Biochemist: The target is a bacterial addiction module antitoxin: MYRLEIKKSAKKELDSLPNQIFQKIDKTIFSLKNNPYPYPQSIKLKGEYKRRLRIGDYRVVYTVDEQQKIVTIFRVRHRKNVYRND

The starting minibinder is: QEEEEHPINEDDVKMMMKTARGLIAEHYKNSKDKKAIKKAEKLGKKAVKDFKKENKGKMSSERAANMFRLDFIEIVTRQ

This is the structural model for those sequences.
């Protein structure tokens, strides 16, 4: 199993979401501890260290450290905002 | 729904305890390690107490439950 870490900025983004969306994303984030590479929802991003997970209209950006067995959640964004550097 | 903001109350504490127990049960669902589970339950109790101390301002019950859940996911997955 992997440890899960959630950056404060990602927690803040999750806090801003409607509760129904929060619950869906939270369930999927918790499942990453068992499988951080769900197919086909998760894809590798440009640059070798980040992945993006699709959940409805939302995208979760995270990393997997295989040496330490840590999944780190960096961002949660609506697909319309995914290209912003916030 | 409890959209009204208020200081964390006893019903919120009960909901956070229920949340912690649920995350522990899912994390250890295939485990026979009763000592690890009891340790995690103590961590859950401490985490609820700490969350209440660290969040003295007003928030909705829904927000309190959600934010506590994110904090405890990190704690329980370290076990």
């Amino acid at each position: 199993m992997y440890r899960l870490e959630i950056k404060k900025s990602a927690k803040k983004e999750l806090d801003s979401l409607p509760n129904q969306i929060f619950q869906k994303i939270d369930k999927t984030i918790f499942s990453l501890k068992n499988n951080p590479y769900p197919y086909p929802q998760s894809i590798k991003l440009k640059g070798e260290y980040k992945r993006r997970l699709r959940i409805g209209d939302y995208r979760v950006v995270y990393t997997v450290d295989e040496q330490q067995k840590i999944v780190t959640i960096f961002r949660v964004r609506h697909r319309k905002n995914v290209y912003r550097n916030d | 729904q409890e959209e009204e903001e208020h200081p964390i109350n006893e019903d919120d504490v009960k909901m956070m305890m229920k949340t912690a127990r649920g995350l522990i049960a899912e994390h250890y669902k295939n485990s026979k390690d009763k000592k690890a589970i009891k340790k995690a339950e103590k961590l859950g109790k401490k985490a609820v107490k700490d969350f209440k101390k660290e969040n003295k301002g007003k928030m909705s019950s829904e927000r309190a439950a959600n934010m506590f859940r994110l904090d405890f996911i990190e704690i329980v997955t370290r076990q």

Structural biologist: Every structure and binding effect we discuss is computed, not measured.

Biochemist: The binder's I73, on helix 3, rests against target L4 and F30. Is the I73R version predicted to be a better binder?

Structural biologist: No, it's predicted to be far poorer, and no reliable pose emerges. A charge probably sits badly on that hydrophobic patch. The starting design remains the template, meaning our best so far.

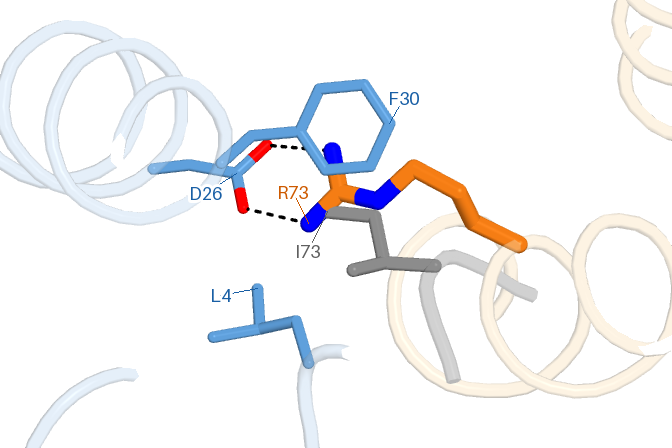
I73R near target L4 and F30, with the old side chain gray, the new orange and target residues blue. In every panel, a dashed line is a polar contact in that particular model; the text follows the consensus of the predictions, so the two can differ.

Biochemist: Binder E74 touches target E5 and I6, hydrogen-bonds to I6's backbone and salt-bridges K11. Does E74Q improve affinity?

Structural biologist: Yes, predicted affinity improves, making this the template. Glutamine keeps those contacts except the salt bridge, and may ease repulsion from target E5. The pose also shifts, bringing binder R63 to the backbone of target D15 and L17, so the benefit could be indirect.

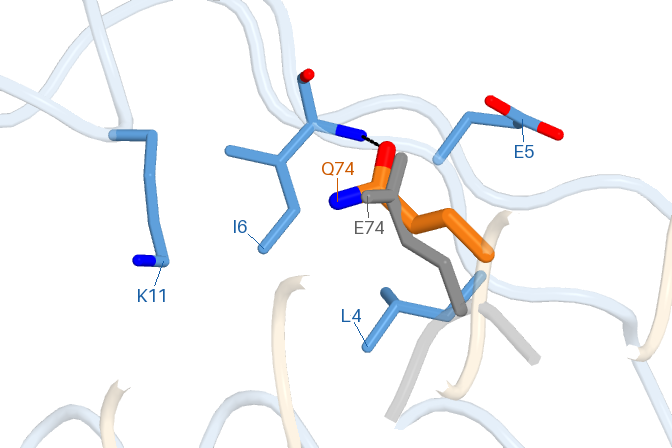
E74Q beside target E5, I6 and K11.

Biochemist: Binder N66, further up helix 3, touches target F22. Does N66I disrupt association?

Structural biologist: No, modelled association is promoted, and the swap joins the template. Isoleucine contacts target F22 and D26, and likely suits the aromatic ring better than a polar amide does.

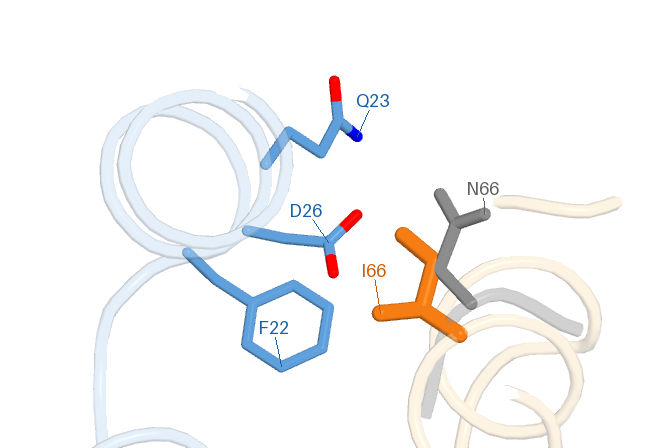
N66I with target F22, Q23 and D26.

Biochemist: Binder E62 touches and hydrogen-bonds to target Q23. How does E62R look?

Structural biologist: Unremarkable, with predicted binding about unchanged, so the template stands. Arginine keeps both contacts, presumably because a neutral amide can partner either charge.

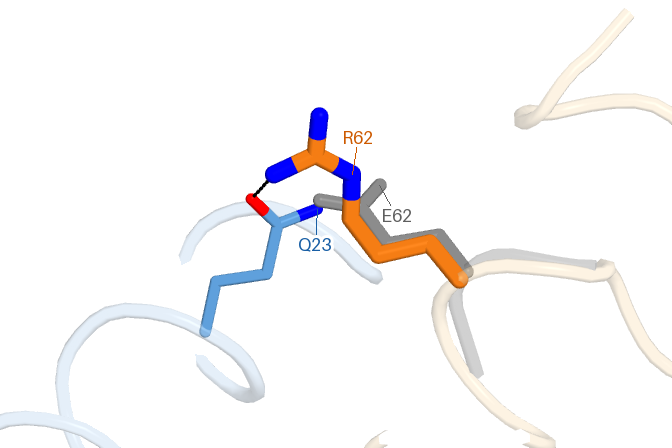
E62R beside target Q23.

Biochemist: This round combines K18G, I66N and Q74E. Binder K18, on helix 1, has no steady partner; I66 touches target F22 and D26, and Q74 meets target E5 and I6's backbone. Should I expect binding to change?

Structural biologist: Yes, much for the worse in the prediction, with no dependable pose. Two helpful swaps are reversed and glycine may loosen helix 1, but their effects can't be separated.

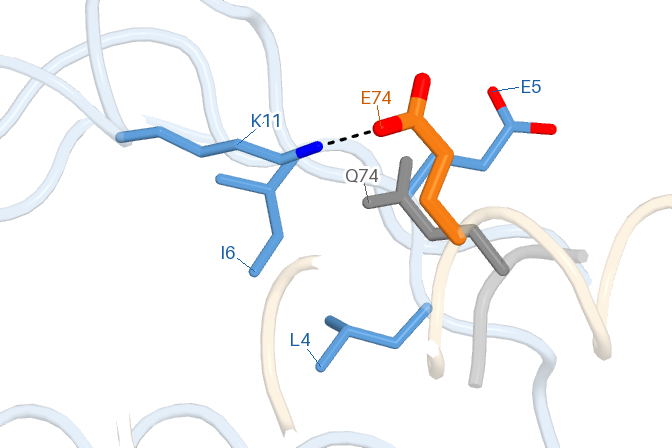
Q74E near target E5, I6 and K11.

Biochemist: Binder R63 salt-bridges target D15, lies against F22, and hydrogen-bonds to N19 and the backbone of D15 and L17. Does R63S leave binding better or worse?

Structural biologist: Far worse, as computed, and the binder can't be placed with confidence. Serine is probably too short to maintain that network, and nothing in this template appears to replace it.

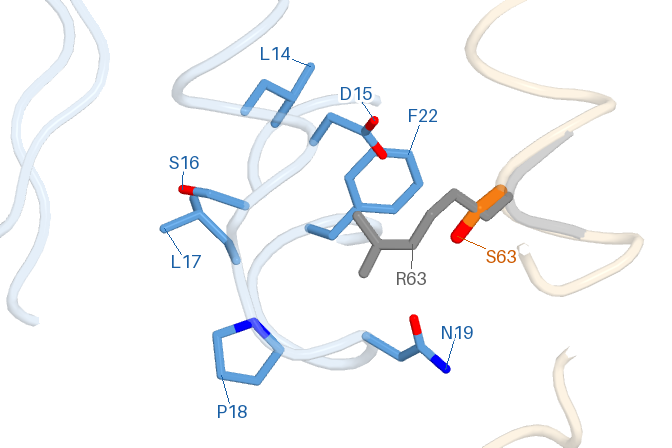
R63S laid onto the earlier pose, near target D15, L17, N19 and F22.

Biochemist: Back to binder E62, the partner of target Q23. Is the E62Y version a better binder?

Structural biologist: No, it's predicted to be poorer. Tyrosine lies against target F22 and Q23 but loses the hydrogen bond that glutamate and arginine both make, which may explain the cost.

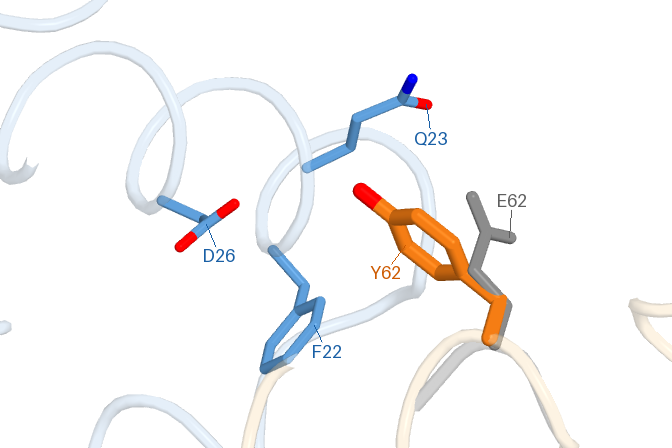
E62Y with target F22, Q23 and D26.

Biochemist: Binder I66 touches target F22 and D26, M67 touches target K11, D15 and F22, and L70 touches target F30. Do I66N, M67H and L70S together improve affinity?

Structural biologist: No, predicted affinity drops sharply, leaving no convincing pose. Making three hydrophobic side chains polar probably strips the helix of its binding face, though no single swap can be blamed.

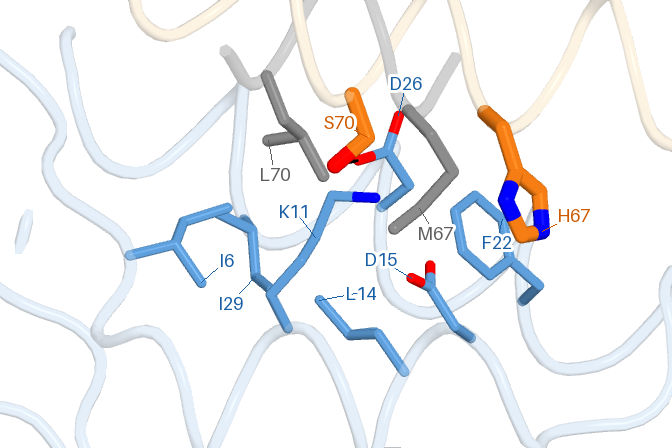
M67H and L70S near target K11, L14, D15 and F22.

Biochemist: Does L70G alone, removing the binder leucine that meets target F30, disrupt association?

Structural biologist: Yes, modelled association is severely disrupted, and the pose is uncertain. Glycine likely leaves a cavity and weakens the helix. The template still carries just E74Q and N66I.

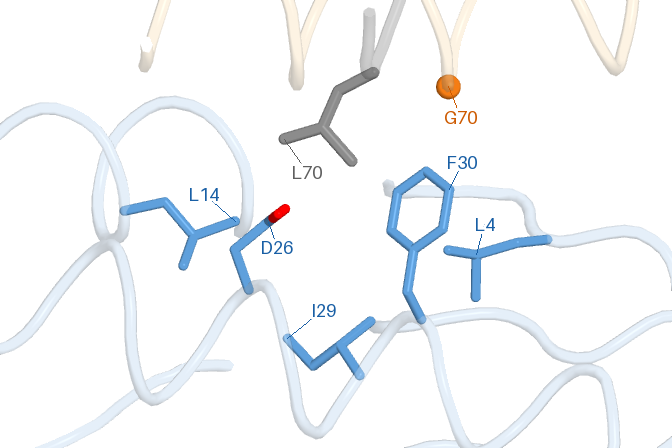
L70G among target L4, L14, I29 and F30.

Biochemist: Binder E62 bonds to target Q23, R63 holds the network around target D15, and I66 touches target F22 and D26. How do E62R, R63S and I66R look together?

Structural biologist: Promising: predicted binding improves, and all three enter the template. In a shifted pose, R66 takes over R63's contacts with target D15, L17, N19 and F22. Binder S63 hydrogen-bonds to target D15, while R62 only grazes that region. On helix 1, L23 and E26 regain target F30, and H27 bonds to target K33. The relocated arginine probably explains why R63S is now tolerated, though no swap is isolated.

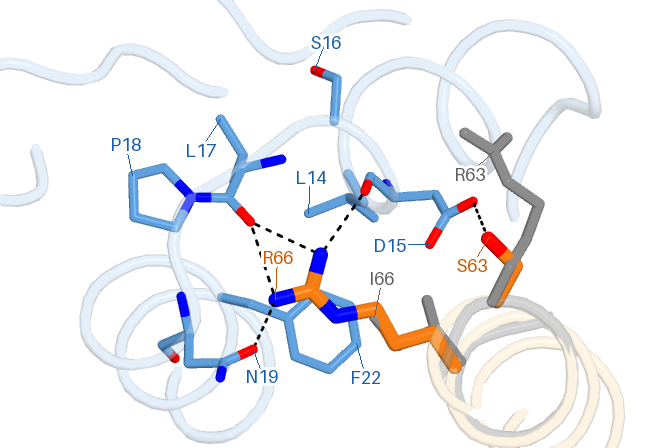
I66R and R63S, with the old binder laid onto the new pose, near target D15, L17, N19 and F22.

Biochemist: Binder Q74 touches target E5 and I6 and bonds to I6's backbone. Should I expect Q74E to leave binding intact?

Structural biologist: Essentially intact, by prediction, so the template keeps Q74. Glutamate retains those contacts and salt-bridges target K11, while binder R78 loses its bridge to target E5. These may cancel; glutamine's earlier advantage seems to depend on context.

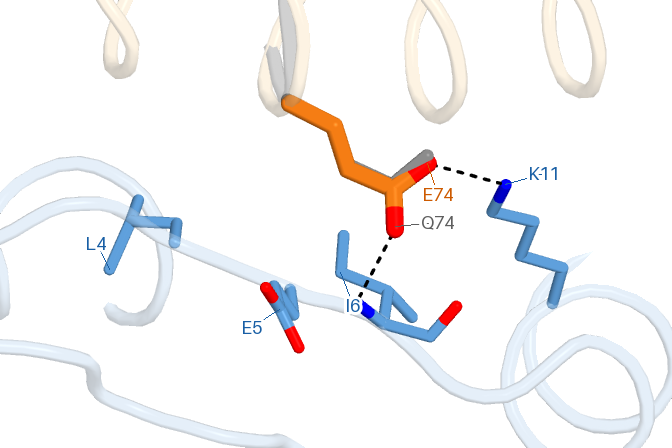
Q74E beside target E5, I6 and K11.

Biochemist: Binder R66 holds the target D15 network, M67 touches target K11 and D15, and D71 salt-bridges target K11. Do R66E, M67R and D71I leave binding better or worse?

Structural biologist: Far worse in the prediction, without a trustworthy pose. Together they plausibly set like charges against target D15 and K11 while removing both salt bridges.

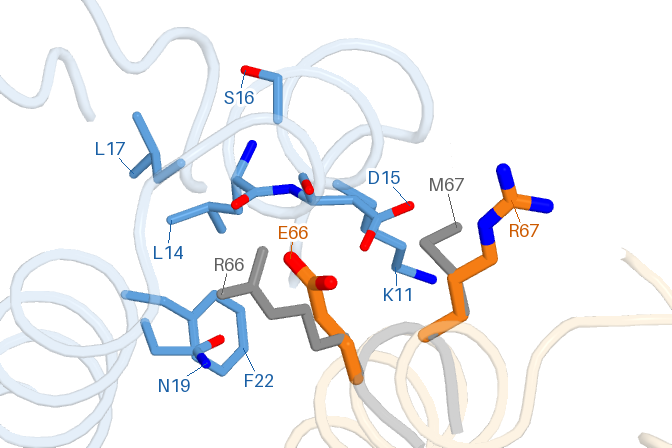
R66E and M67R laid onto the earlier pose, near target K11, D15 and F22.

Biochemist: Binder E26 touches target F30, M67 touches target K11 and D15, and Q74 meets target E5 and I6. Is the version with E26I, M67K and Q74R a better binder?

Structural biologist: No, it's predicted to be far poorer. I26 still meets target F30, but K67 only brushes target D15, and R74 keeps target E5 while losing I6 and its backbone bond. Binder R66 also loses its salt bridge. Added positive charge near target K11 may contribute.

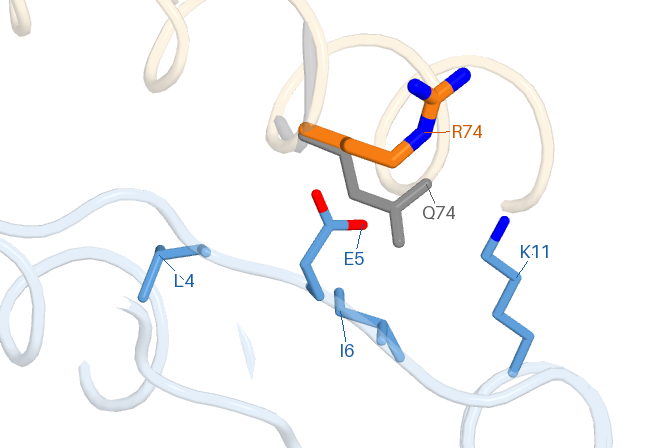
Q74R near target E5, I6 and K11.

Biochemist: Binder L70 now nestles among target I6, K11, L14 and F22, Q74 meets target E5 and I6, and T77 touches target R3 and L4, bonding to L4's backbone. Do L70V, Q74F and T77R improve affinity?

Structural biologist: No, predicted affinity drops steeply, with no pose firm enough to show new contacts. Valine may underfill its site, phenylalanine can't supply glutamine's hydrogen bond, and arginine may repel target R3, but each one's share is unknown.

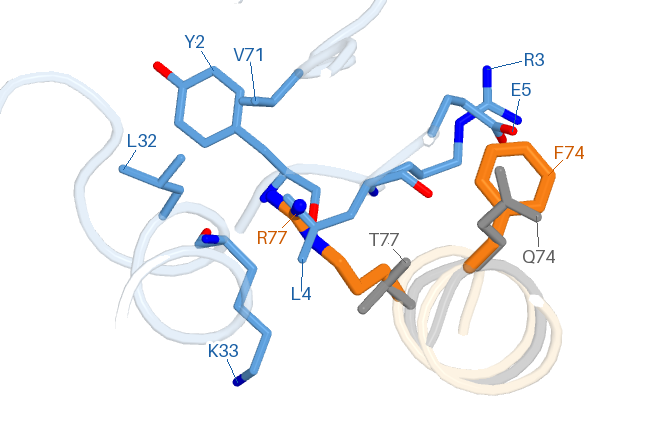
T77R and Q74F laid onto the earlier pose, near target R3, L4, E5 and K33.

Biochemist: Binder I73 still sits against target L4 and F30. Does I73W disrupt association?

Structural biologist: Yes, computed association is disrupted. Tryptophan keeps target F30 and hydrogen-bonds to D26 but loses L4, and binder L23 leaves target F30. The site seems to prefer a compact hydrophobic side chain.

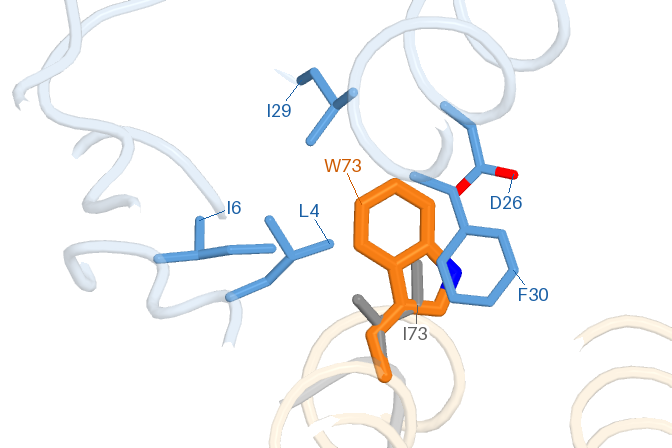
I73W with target L4, D26 and F30.

Biochemist: Binder R66 holds the target D15 network, M67 touches target K11 and D15, and R78 touches target R3 and salt-bridges E5. How do R66N, M67V and R78F look for binding?

Structural biologist: Poor; predicted binding deteriorates. N66 keeps only target F22, and V67 only target D15. F78 spreads across target R3, L4, E5 and I70, apparently without making up for the combined losses.

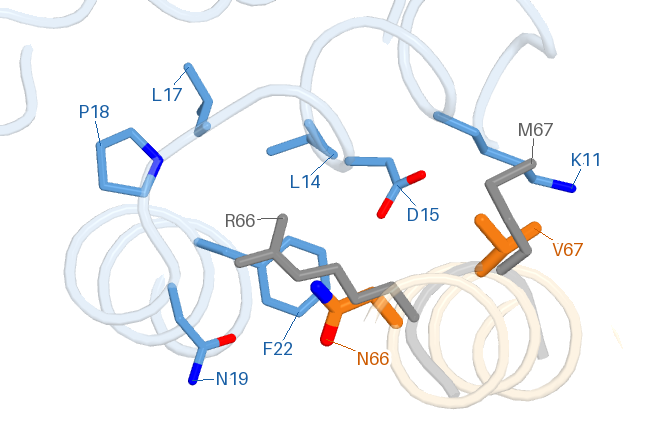
R66N and M67V near target K11, D15, N19 and F22.

Biochemist: This round combines A36K, R66N and Q74E. Binder A36, on helix 2, has no steady partner, R66 holds the target D15 network, and Q74 meets target E5 and I6. Should I expect binding to change?

Structural biologist: No, it's predicted to stay about intact, and the template stands. K36 makes no lasting contact, N66 bonds to target D15 and touches F22, and E74 adds a bridge to target K11 as R78 loses its own to target E5. The new bonds may compensate, so the arginine at 66 isn't always essential.

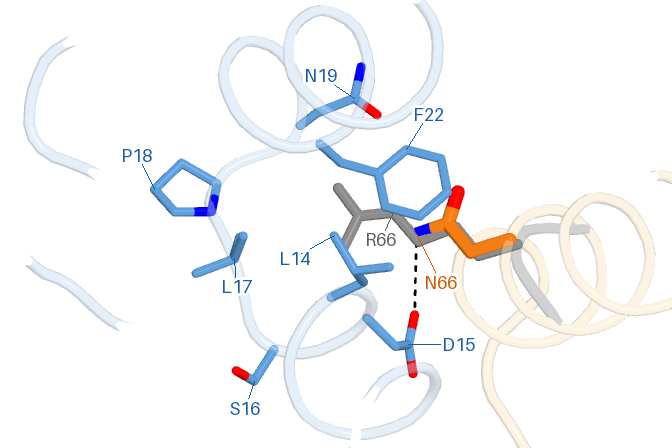
R66N near target D15, L17, N19 and F22.

Biochemist: Which design comes out best?

Structural biologist: Round ten's, predicted to bind far better than the start. It differs from the start by E62R, R63S, N66R and E74Q: QEEEEHPINEDDVKMMMKTARGLIAEHYKNSKDKKAIKKAEKLGKKAVKDFKKENKGKMSSRSAARMFRLDFIQIVTRQ

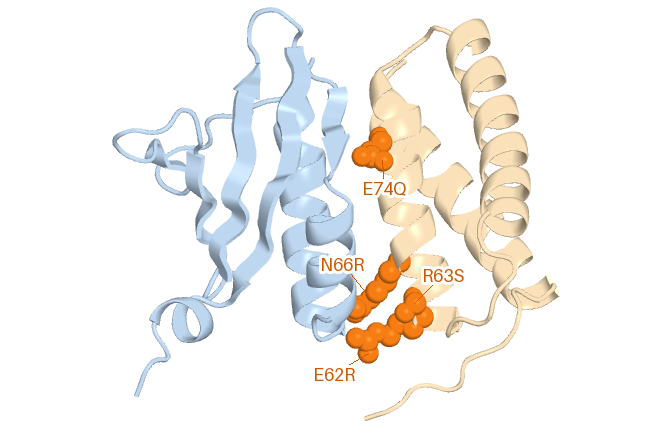
The final complex, target pale blue and binder pale orange, with side chains that differ from the start as orange spheres.

Biochemist: What does this target want from a binder?

Structural biologist: The predictions favor a hydrophobic face on helix 3: M67 against target K11 and D15, L70 against target I6, L14 and F22, and a compact I73 against target L4 and F30. They favor an arginine reaching target D15 and the nearby backbone, from 66 in the best design, and glutamine or, in some contexts, glutamate at 74, bonding to target I6's backbone. Binder D71, T77 and R78 add polar contacts, though none is tested alone. The predictions disfavor glycine at 70, charge or bulk at 73, tyrosine at 62, removing that arginine without compensation, and combinations that put like charges beside target D15 or K11.